Researcher: A tyrosine on an exposed strand lies at the heart of this site on bovine histone deacetylase complex subunit SAP18.

The target sequence is: AVESRVTQEEIKKEPEKPIDREKTCPLLLRVFTTNNGRHHRMDEFSRGNVPSSELQIYTWMDATLKELTSLVKEVYPEARKKGTHFNFAIVFTDLKRPGYRVKEIGSTMSGRKGTDDSMTLQSQKFQIGDYLDIAITPPNRAPPTSGRMRPY

The starting minibinder, 90 residues long, is: QKEGILDLEPKSGEESTEDRYEEHREEVFSSKYPLIFRIYDEEAGKIAIEFYNFIVRKQREKRERGESPTVTIEEMREWLKEFKKERAAQ

Predicted structure:
């Protein structure tokens, strides 16, 4: 218990090696989004299948959640609306078991600074081949139903 | 901070799909800013996925050797040469 707590603190403080973006090739980050506040089901990623909502973002592993949020807003301007929430998760393969698993890592919100804004992919042990799943929740709105406002 | 969107539209002329993809790929991999690359051409999309899988394999090999997960631009150009040779041999 004591050793694991020290390890967690050391990992959080140590993981970021500087990346020289001038000399480092950006790599493909495969990003998937939802607009209902829920992450995709893991069976949507099985055996080479991926959700249809893919964004192919070329960036570096020192990309922050704030930077990634900005990129998503370039594709979906409606997500710029104040109060829009972005929940980030890494979708990865478990080497010991078949299939993809999900690990939520942090969140951001349009129009508000948050403590996760500066979190980087590398600090969360993101590896090339993993996917990033972003559950987007429009500000304070019910899901679409008869007579209700649309999300976003 | 700068960013951008790069689109590759479906083929509409005589230009080779591979040539069009290569031009966009070089712009992406030599970029100094994050880019969103949107490929609307089906053939180019398949080539892009093949190369992505090649890169994932090469990155896995780097991790197994205990090497840095980053890839220099020079290293990526060597990987591209390898990828093109492997693809041409199919």
């Amino acid at each position: 218990a004591v050793e694991s707590r020290v390890t967690q603190e050391e990992i959080k403080k140590e993981p970021e090696k500087p990346i020289d973006r001038e000399k480092t090739c950006p790599l493909l980050l495969r990003v998937f989004t939802t607009n209902n506040g829920r992450h995709h089901r893991m069976d949507e990623f099985s055996r080479g299948n991926v959700p249809s909502s893919e964004l192919q973002i070329y960036t570096w592993m020192d990309a922050t959640l704030k930077e990634l949020t900005s990129l998503v807003k370039e594709v979906y301007p409606e997500a710029r609306k104040k109060g829009t929430h972005f929940n980030f998760a890494i979708v990865f393969t478990d080497l010991k078991r078949p299939g993809y698993r999900v690990k939520e890592i942090g969140s951001t919100m349009s129009g508000r600074k948050g403590t996760d804004d500066s979190m980087t992919l590398q600090s969360q042990k993101f590896q090339i081949g993993d996917y990033l799943d972003i559950a987007i929740t429009p500000p304070n709105r019910a899901p679409p139903t008869s007579g209700r406002m649309r999300p976003y | 901070q700068k960013e951008g969107i790069l689109d590759l539209e479906p083929k509409s002329g005589e230009e080779s799909t591979e040539d069009r993809y290569e031009e966009h790929r070089e712009e992406v991999f030599s970029s100094k800013y994050p880019l969103i690359f949107r490929i609307y051409d089906e053939e180019a999309g398949k080539i892009a996925i093949e190369f992505y899988n090649f890169i994932v394999r090469k990155q896995r090999e780097k991790r197994e050797r205990g090497e840095s997960p980053t890839v220099t631009i020079e290293e990526m150009r060597e990987w591209l040469k390898e990828f093109k040779k492997e693809r041409a041999a199919q």

How do they meet?

Modeller: Every structure and outcome here is computed, and none is measured. That tyrosine is target Y58. The binder's second strand pairs with the target's, making backbone hydrogen bonds from L35 to target Y58 and from F37 to target Q56. Binder P34 and I36 lean on a target helix around L71, while the binder's second helix runs from target L28 and R30 to the Q127–G129 loop. Binder F29, V71, I73 and M76 gather around target C25.

Researcher: What does I39→Y/Q59→V do, in the binder's second strand and second helix?

Modeller: Predicted binding is about the same. Binder Y39 rests against target Q56 and hydrogen-bonds to it, where isoleucine only grazes it, and V59 keeps glutamine's contact with target I128. Other contacts come and go, so the added bond brings no net gain. The start remains the running best.

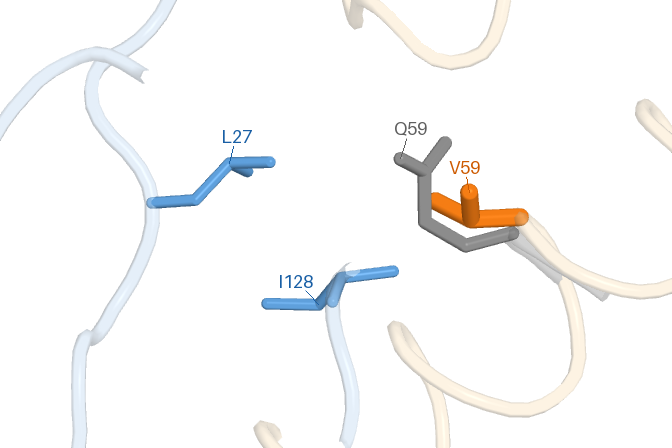
Binder Q59→V near target L27 and I128, with the old side chain gray, the new one orange and target residues blue. The close-ups each come from a single predicted structure, whose polar contacts are dashed; the discussion ignores those that don't recur across predictions.

Researcher: And F29→M/F37→E/Q59→S, which also involves the first helix?

Modeller: It is predicted to bind far worse. Originally, binder F29 touches target C25, F37 lies against target Y58, and Q59 meets target I128. The variant has no reliable placement. Removing two aromatic rings may cost too much packing, but this step cannot separate the replacements.

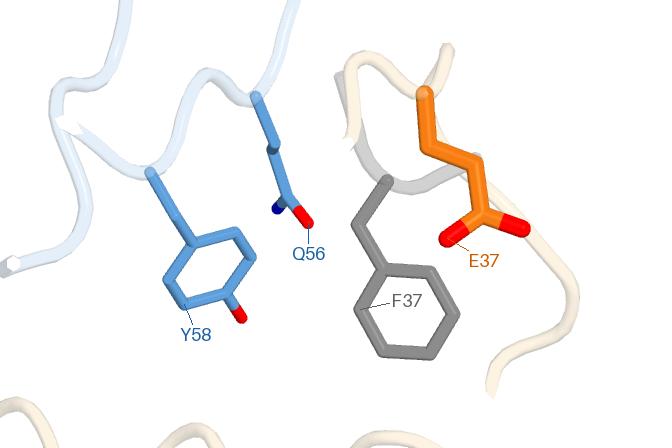
Binder F37→E beside target Q56 and Y58.

Researcher: How about V28→S/I39→K/Y52→F, across the first helix, second strand and second helix?

Modeller: This is a much poorer predicted binder. Before the change, binder V28 contacts target Y58, I39 skims target Q56, and Y52 covers target L28 and R30. The replacements shrink a nonpolar surface, add a charge and remove a hydroxyl. The resulting complex is too uncertain to show which matters.

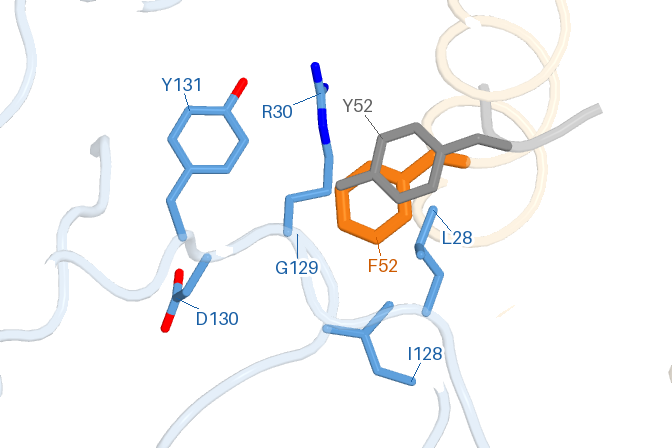
Binder Y52→F among target L28, R30, G129 and Y131.

Researcher: What happens with F29→M/Y33→R/F37→Q, where position 33 is in the loop before the second strand?

Modeller: It underperforms badly in silico. Binder M29 touches target P26 instead of C25, and R33 gives up tyrosine's faint contact with target W60. Binder Q37 keeps the backbone pairing and adds a hydrogen bond to target Q56, but no longer lies against Y58. Although binder Y21 now reaches that ring, the original packing around target C25 and Y58 may be hard to replace.

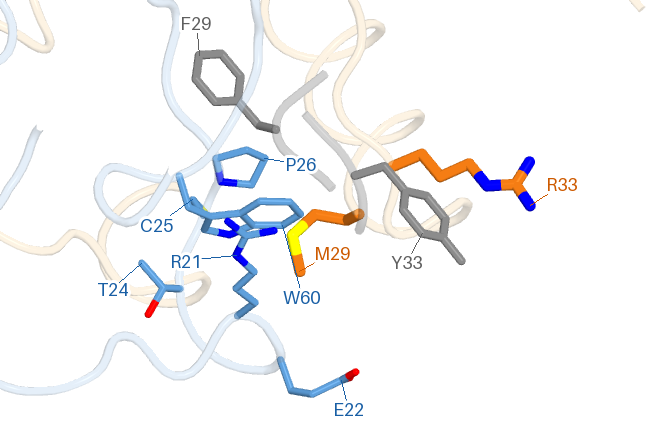
Binder F29→M/Y33→R near target C25, P26 and W60, with the old binder laid onto the new pose.

Researcher: And the clustered replacements F29→N/Y33→S/P34→R?

Modeller: Predicted binding falls sharply, and the binder finds no dependable position. In the running best, binder P34 nestles against target T59, W60 and L71, with Y33 brushing target W60 and F29 on target C25. Polar side chains probably suit these largely nonpolar surfaces poorly, and losing proline may loosen the loop.

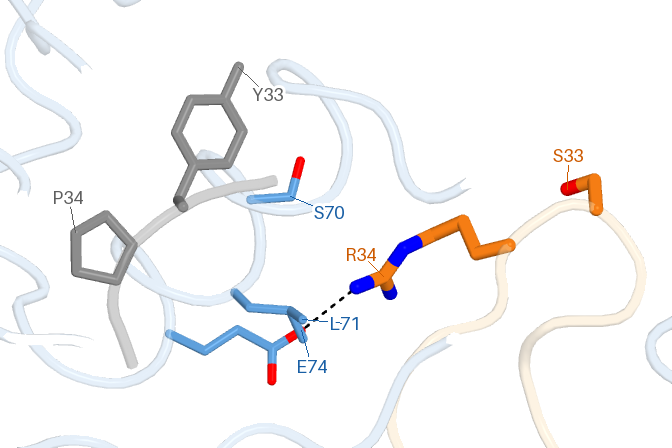
Binder P34→R/Y33→S with target S70, L71 and E74, the old binder overlaid on the new pose.

Researcher: What about P34→W/R63→W/V71→W, in two loops and the second helix?

Modeller: That is also a far poorer predicted binder, with no trustworthy arrangement. Besides filling proline's niche, it alters binder R63, which hydrogen-bonds to target Q127, and binder V71, which pairs with the target C25 backbone and touches L27. The bulky rings may not fit, though none can be blamed individually.

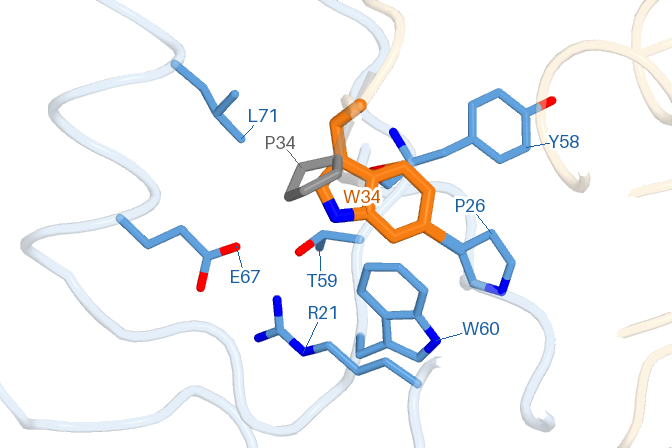
Binder P34→W near target T59, W60 and L71.

Researcher: How does F37→M/Y52→W/R63→L fare?

Modeller: It is predicted to bind better and becomes the running best. Binder M37 preserves the strand pairing and the contact with target Y58. Binder W52 still covers target L28 and R30, extends to G129 and Y131, and hydrogen-bonds to the L28 backbone. Binder L63 loses target Q127, while R60 gains a bond to the target I128 backbone. Tryptophan's ring and its NH donor plausibly help, but their effect is not isolated.

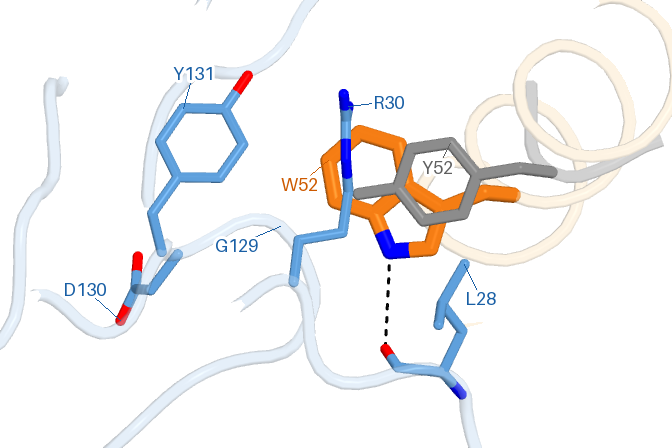
Binder Y52→W among target L28, R30, G129 and Y131.

Researcher: From there, what does M37→F/W52→F do?

Modeller: It underperforms the running best in silico by a wide margin. Binder F37 makes the same contacts as methionine. Binder F52 retains target L28 and R30 but loses G129, Y131 and the hydrogen bond, which its ring cannot donate. That points toward position 52, without proving it.

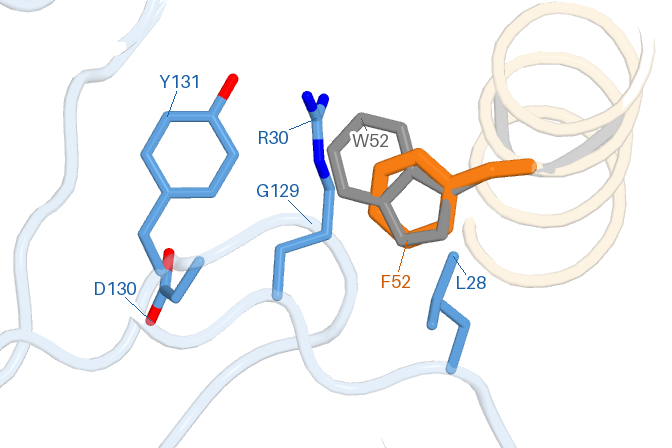
Binder W52→F facing target L28, R30, G129 and Y131.

Researcher: And Y33→M/I49→W, with position 49 in the second helix?

Modeller: It is predicted to bind much worse. Binder M33 still just grazes target W60, and W49 touches target R30 as isoleucine does, so the local contacts do not explain the drop. Farther along, binder V56 and R60 lose target I128, perhaps because the larger ring displaces the helix.

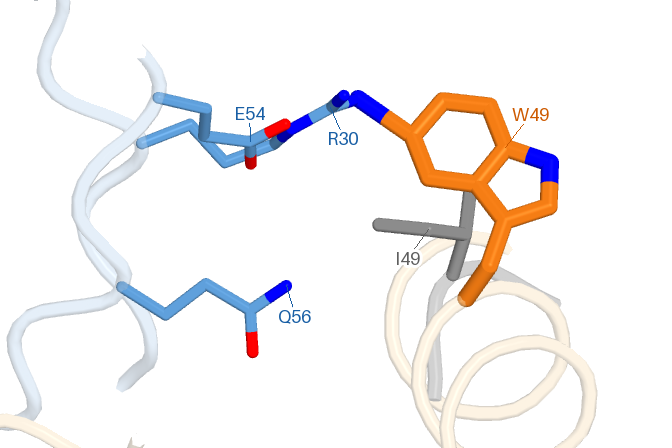
Binder I49→W near target R30, E54 and Q56.

Researcher: What about I49→L/V56→W, both on that helix?

Modeller: Modelled binding is essentially unchanged, and the running best stays. Binder L49 draws back from target R30, while W56 adds target L28 to valine's contacts with I128 and G129. Binder W52 trades target R30, G129 and Y131 for L27 and Y58. The packing seems to be redistributed without benefit.

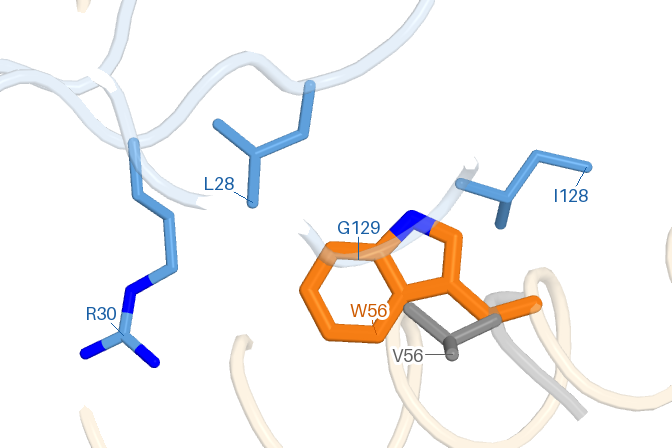
Binder V56→W among target L28, R30, I128 and G129.

Researcher: What follows from M37→E/Q59→S/L63→R?

Modeller: This variant outperforms the running best in silico and takes its place. Binder E37 keeps methionine's pairing and packing and adds a hydrogen bond to target Y58. Glutamate can suit a tyrosine, offering carbons to its ring and an acceptor to its hydroxyl. Binder S59 stays on target I128 and R63 regains target Q127, although R60 loses its backbone bond. Binder E37 and S59 also appear in the unsuccessful step with F29→M, which casts suspicion on that replacement, though the backgrounds differ.

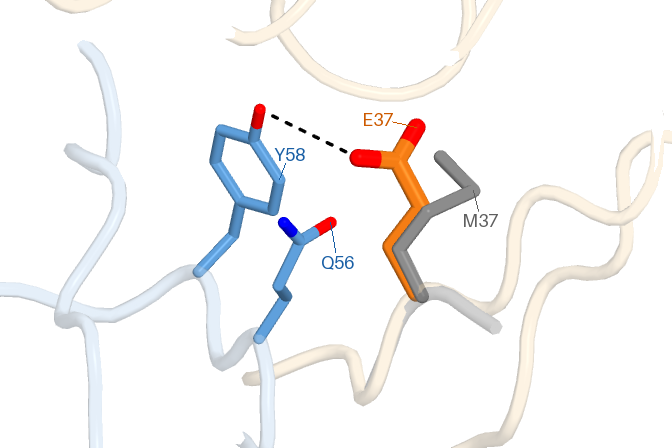
Binder M37→E beside target Q56 and Y58.

Researcher: And Y33→E/E37→M/L80→R, reaching into the third helix?

Modeller: The result is a poorer predicted binder. Binder M37 keeps the pairing and packing but drops the hydrogen bond to target Y58. Before and after, binder position 33 hardly meets target W60, and position 80 has no persistent target contact. The lost bond is a reasonable explanation, although the new charges could contribute.

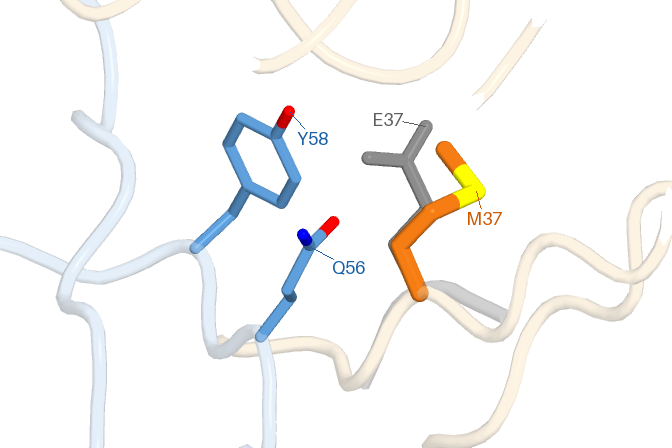
Binder E37→M beside target Q56 and Y58.

Researcher: How does W52→L/S59→K compare?

Modeller: It is expected to bind far worse, and its position on the target is unresolved. Leucine probably cannot fill the space binder W52 occupies among target L28, R30, G129 and Y131. Lysine also puts a long, charged chain where serine meets target I128, so either could be responsible.

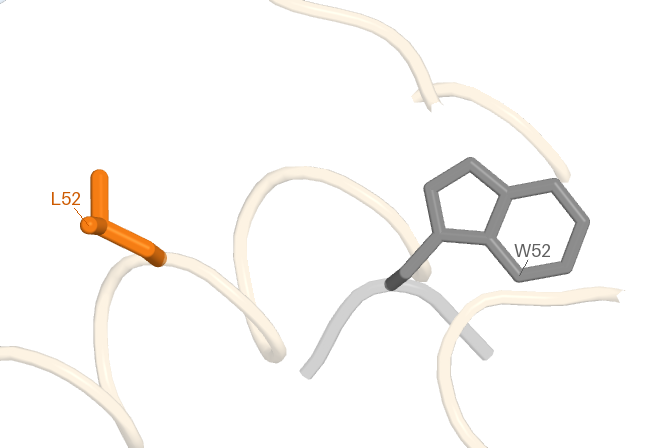
Binder W52→L, with the old binder laid onto the new pose and no target residue close enough to draw.

Researcher: What about I49→L/M76→L, in the second and third helices?

Modeller: It underperforms heavily in silico, without a convincing bound arrangement. Beforehand, binder I49 only skims target R30 and Q56, while M76 rests on target C25. Since I49→L is tolerated in an earlier combination, I suspect that branched leucine cannot match methionine's flexible reach at position 76.

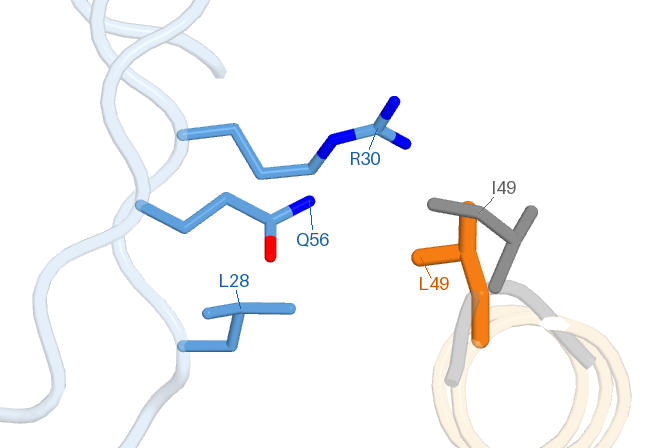
Binder I49→L near target L28, R30 and Q56.

Researcher: And R25→M/W52→Y, with position 25 in the first helix?

Modeller: It is a slightly better predicted binder and becomes the running best. Binder M25 lies against target Y58, replacing arginine's hydrogen bond with nonpolar contact. Binder Y52 keeps target L28 and R30 but releases G129 and Y131, so tryptophan's wider reach appears dispensable. Binder P34 also gains target T59, and E37 packs against target Q56. A closer fit around the paired strands may explain the small gain.

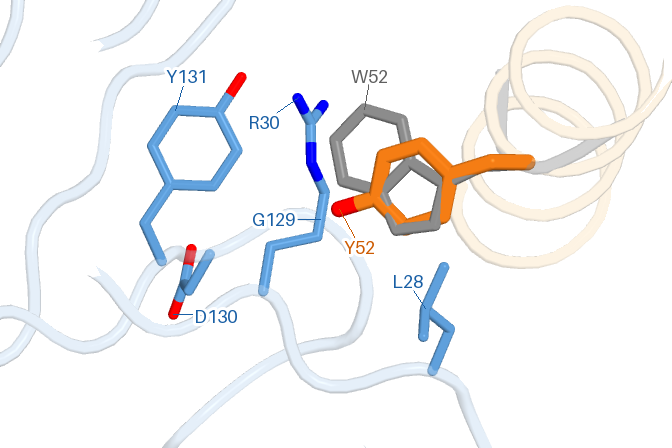
Binder W52→Y facing target L28, R30, G129 and Y131.

Researcher: Which design ranks highest overall?

Modeller: That one, which differs from the start by R25→M/F37→E/Q59→S. It is predicted to bind far better than the start, with a confidently modelled interface.

Its sequence is: QKEGILDLEPKSGEESTEDRYEEHMEEVFSSKYPLIERIYDEEAGKIAIEFYNFIVRKSREKRERGESPTVTIEEMREWLKEFKKERAAQ

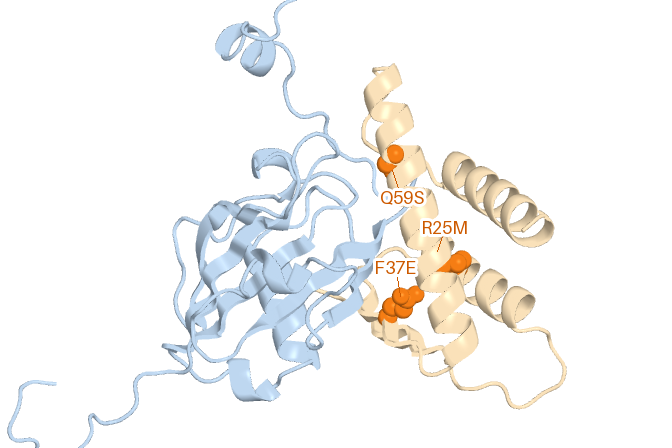
The whole final complex, with the target pale blue, the binder pale orange and side chains that differ from the start as orange spheres.

Researcher: What does this target want from a binder?

Modeller: The predictions favor backbone pairing through binder positions 35 and 37, with target Y58 surrounded by nonpolar side chains at binder 25 and 28 and a glutamate at 37 that both packs and hydrogen-bonds. They favor keeping binder F29 and M76 on target C25, V71 and I73 along that loop's backbone, and P34 and I36 against target L71. On the binder's second helix, the better designs carry tyrosine or tryptophan at 52, while serine suffices at 59 and arginine at 63 reaches target Q127.

Because the replacements come in groups, the cautions are inferences. The predictions argue against replacing binder F29, P34 or M76, using phenylalanine or leucine at 52, and crowding 34, 49 or 71 with tryptophan.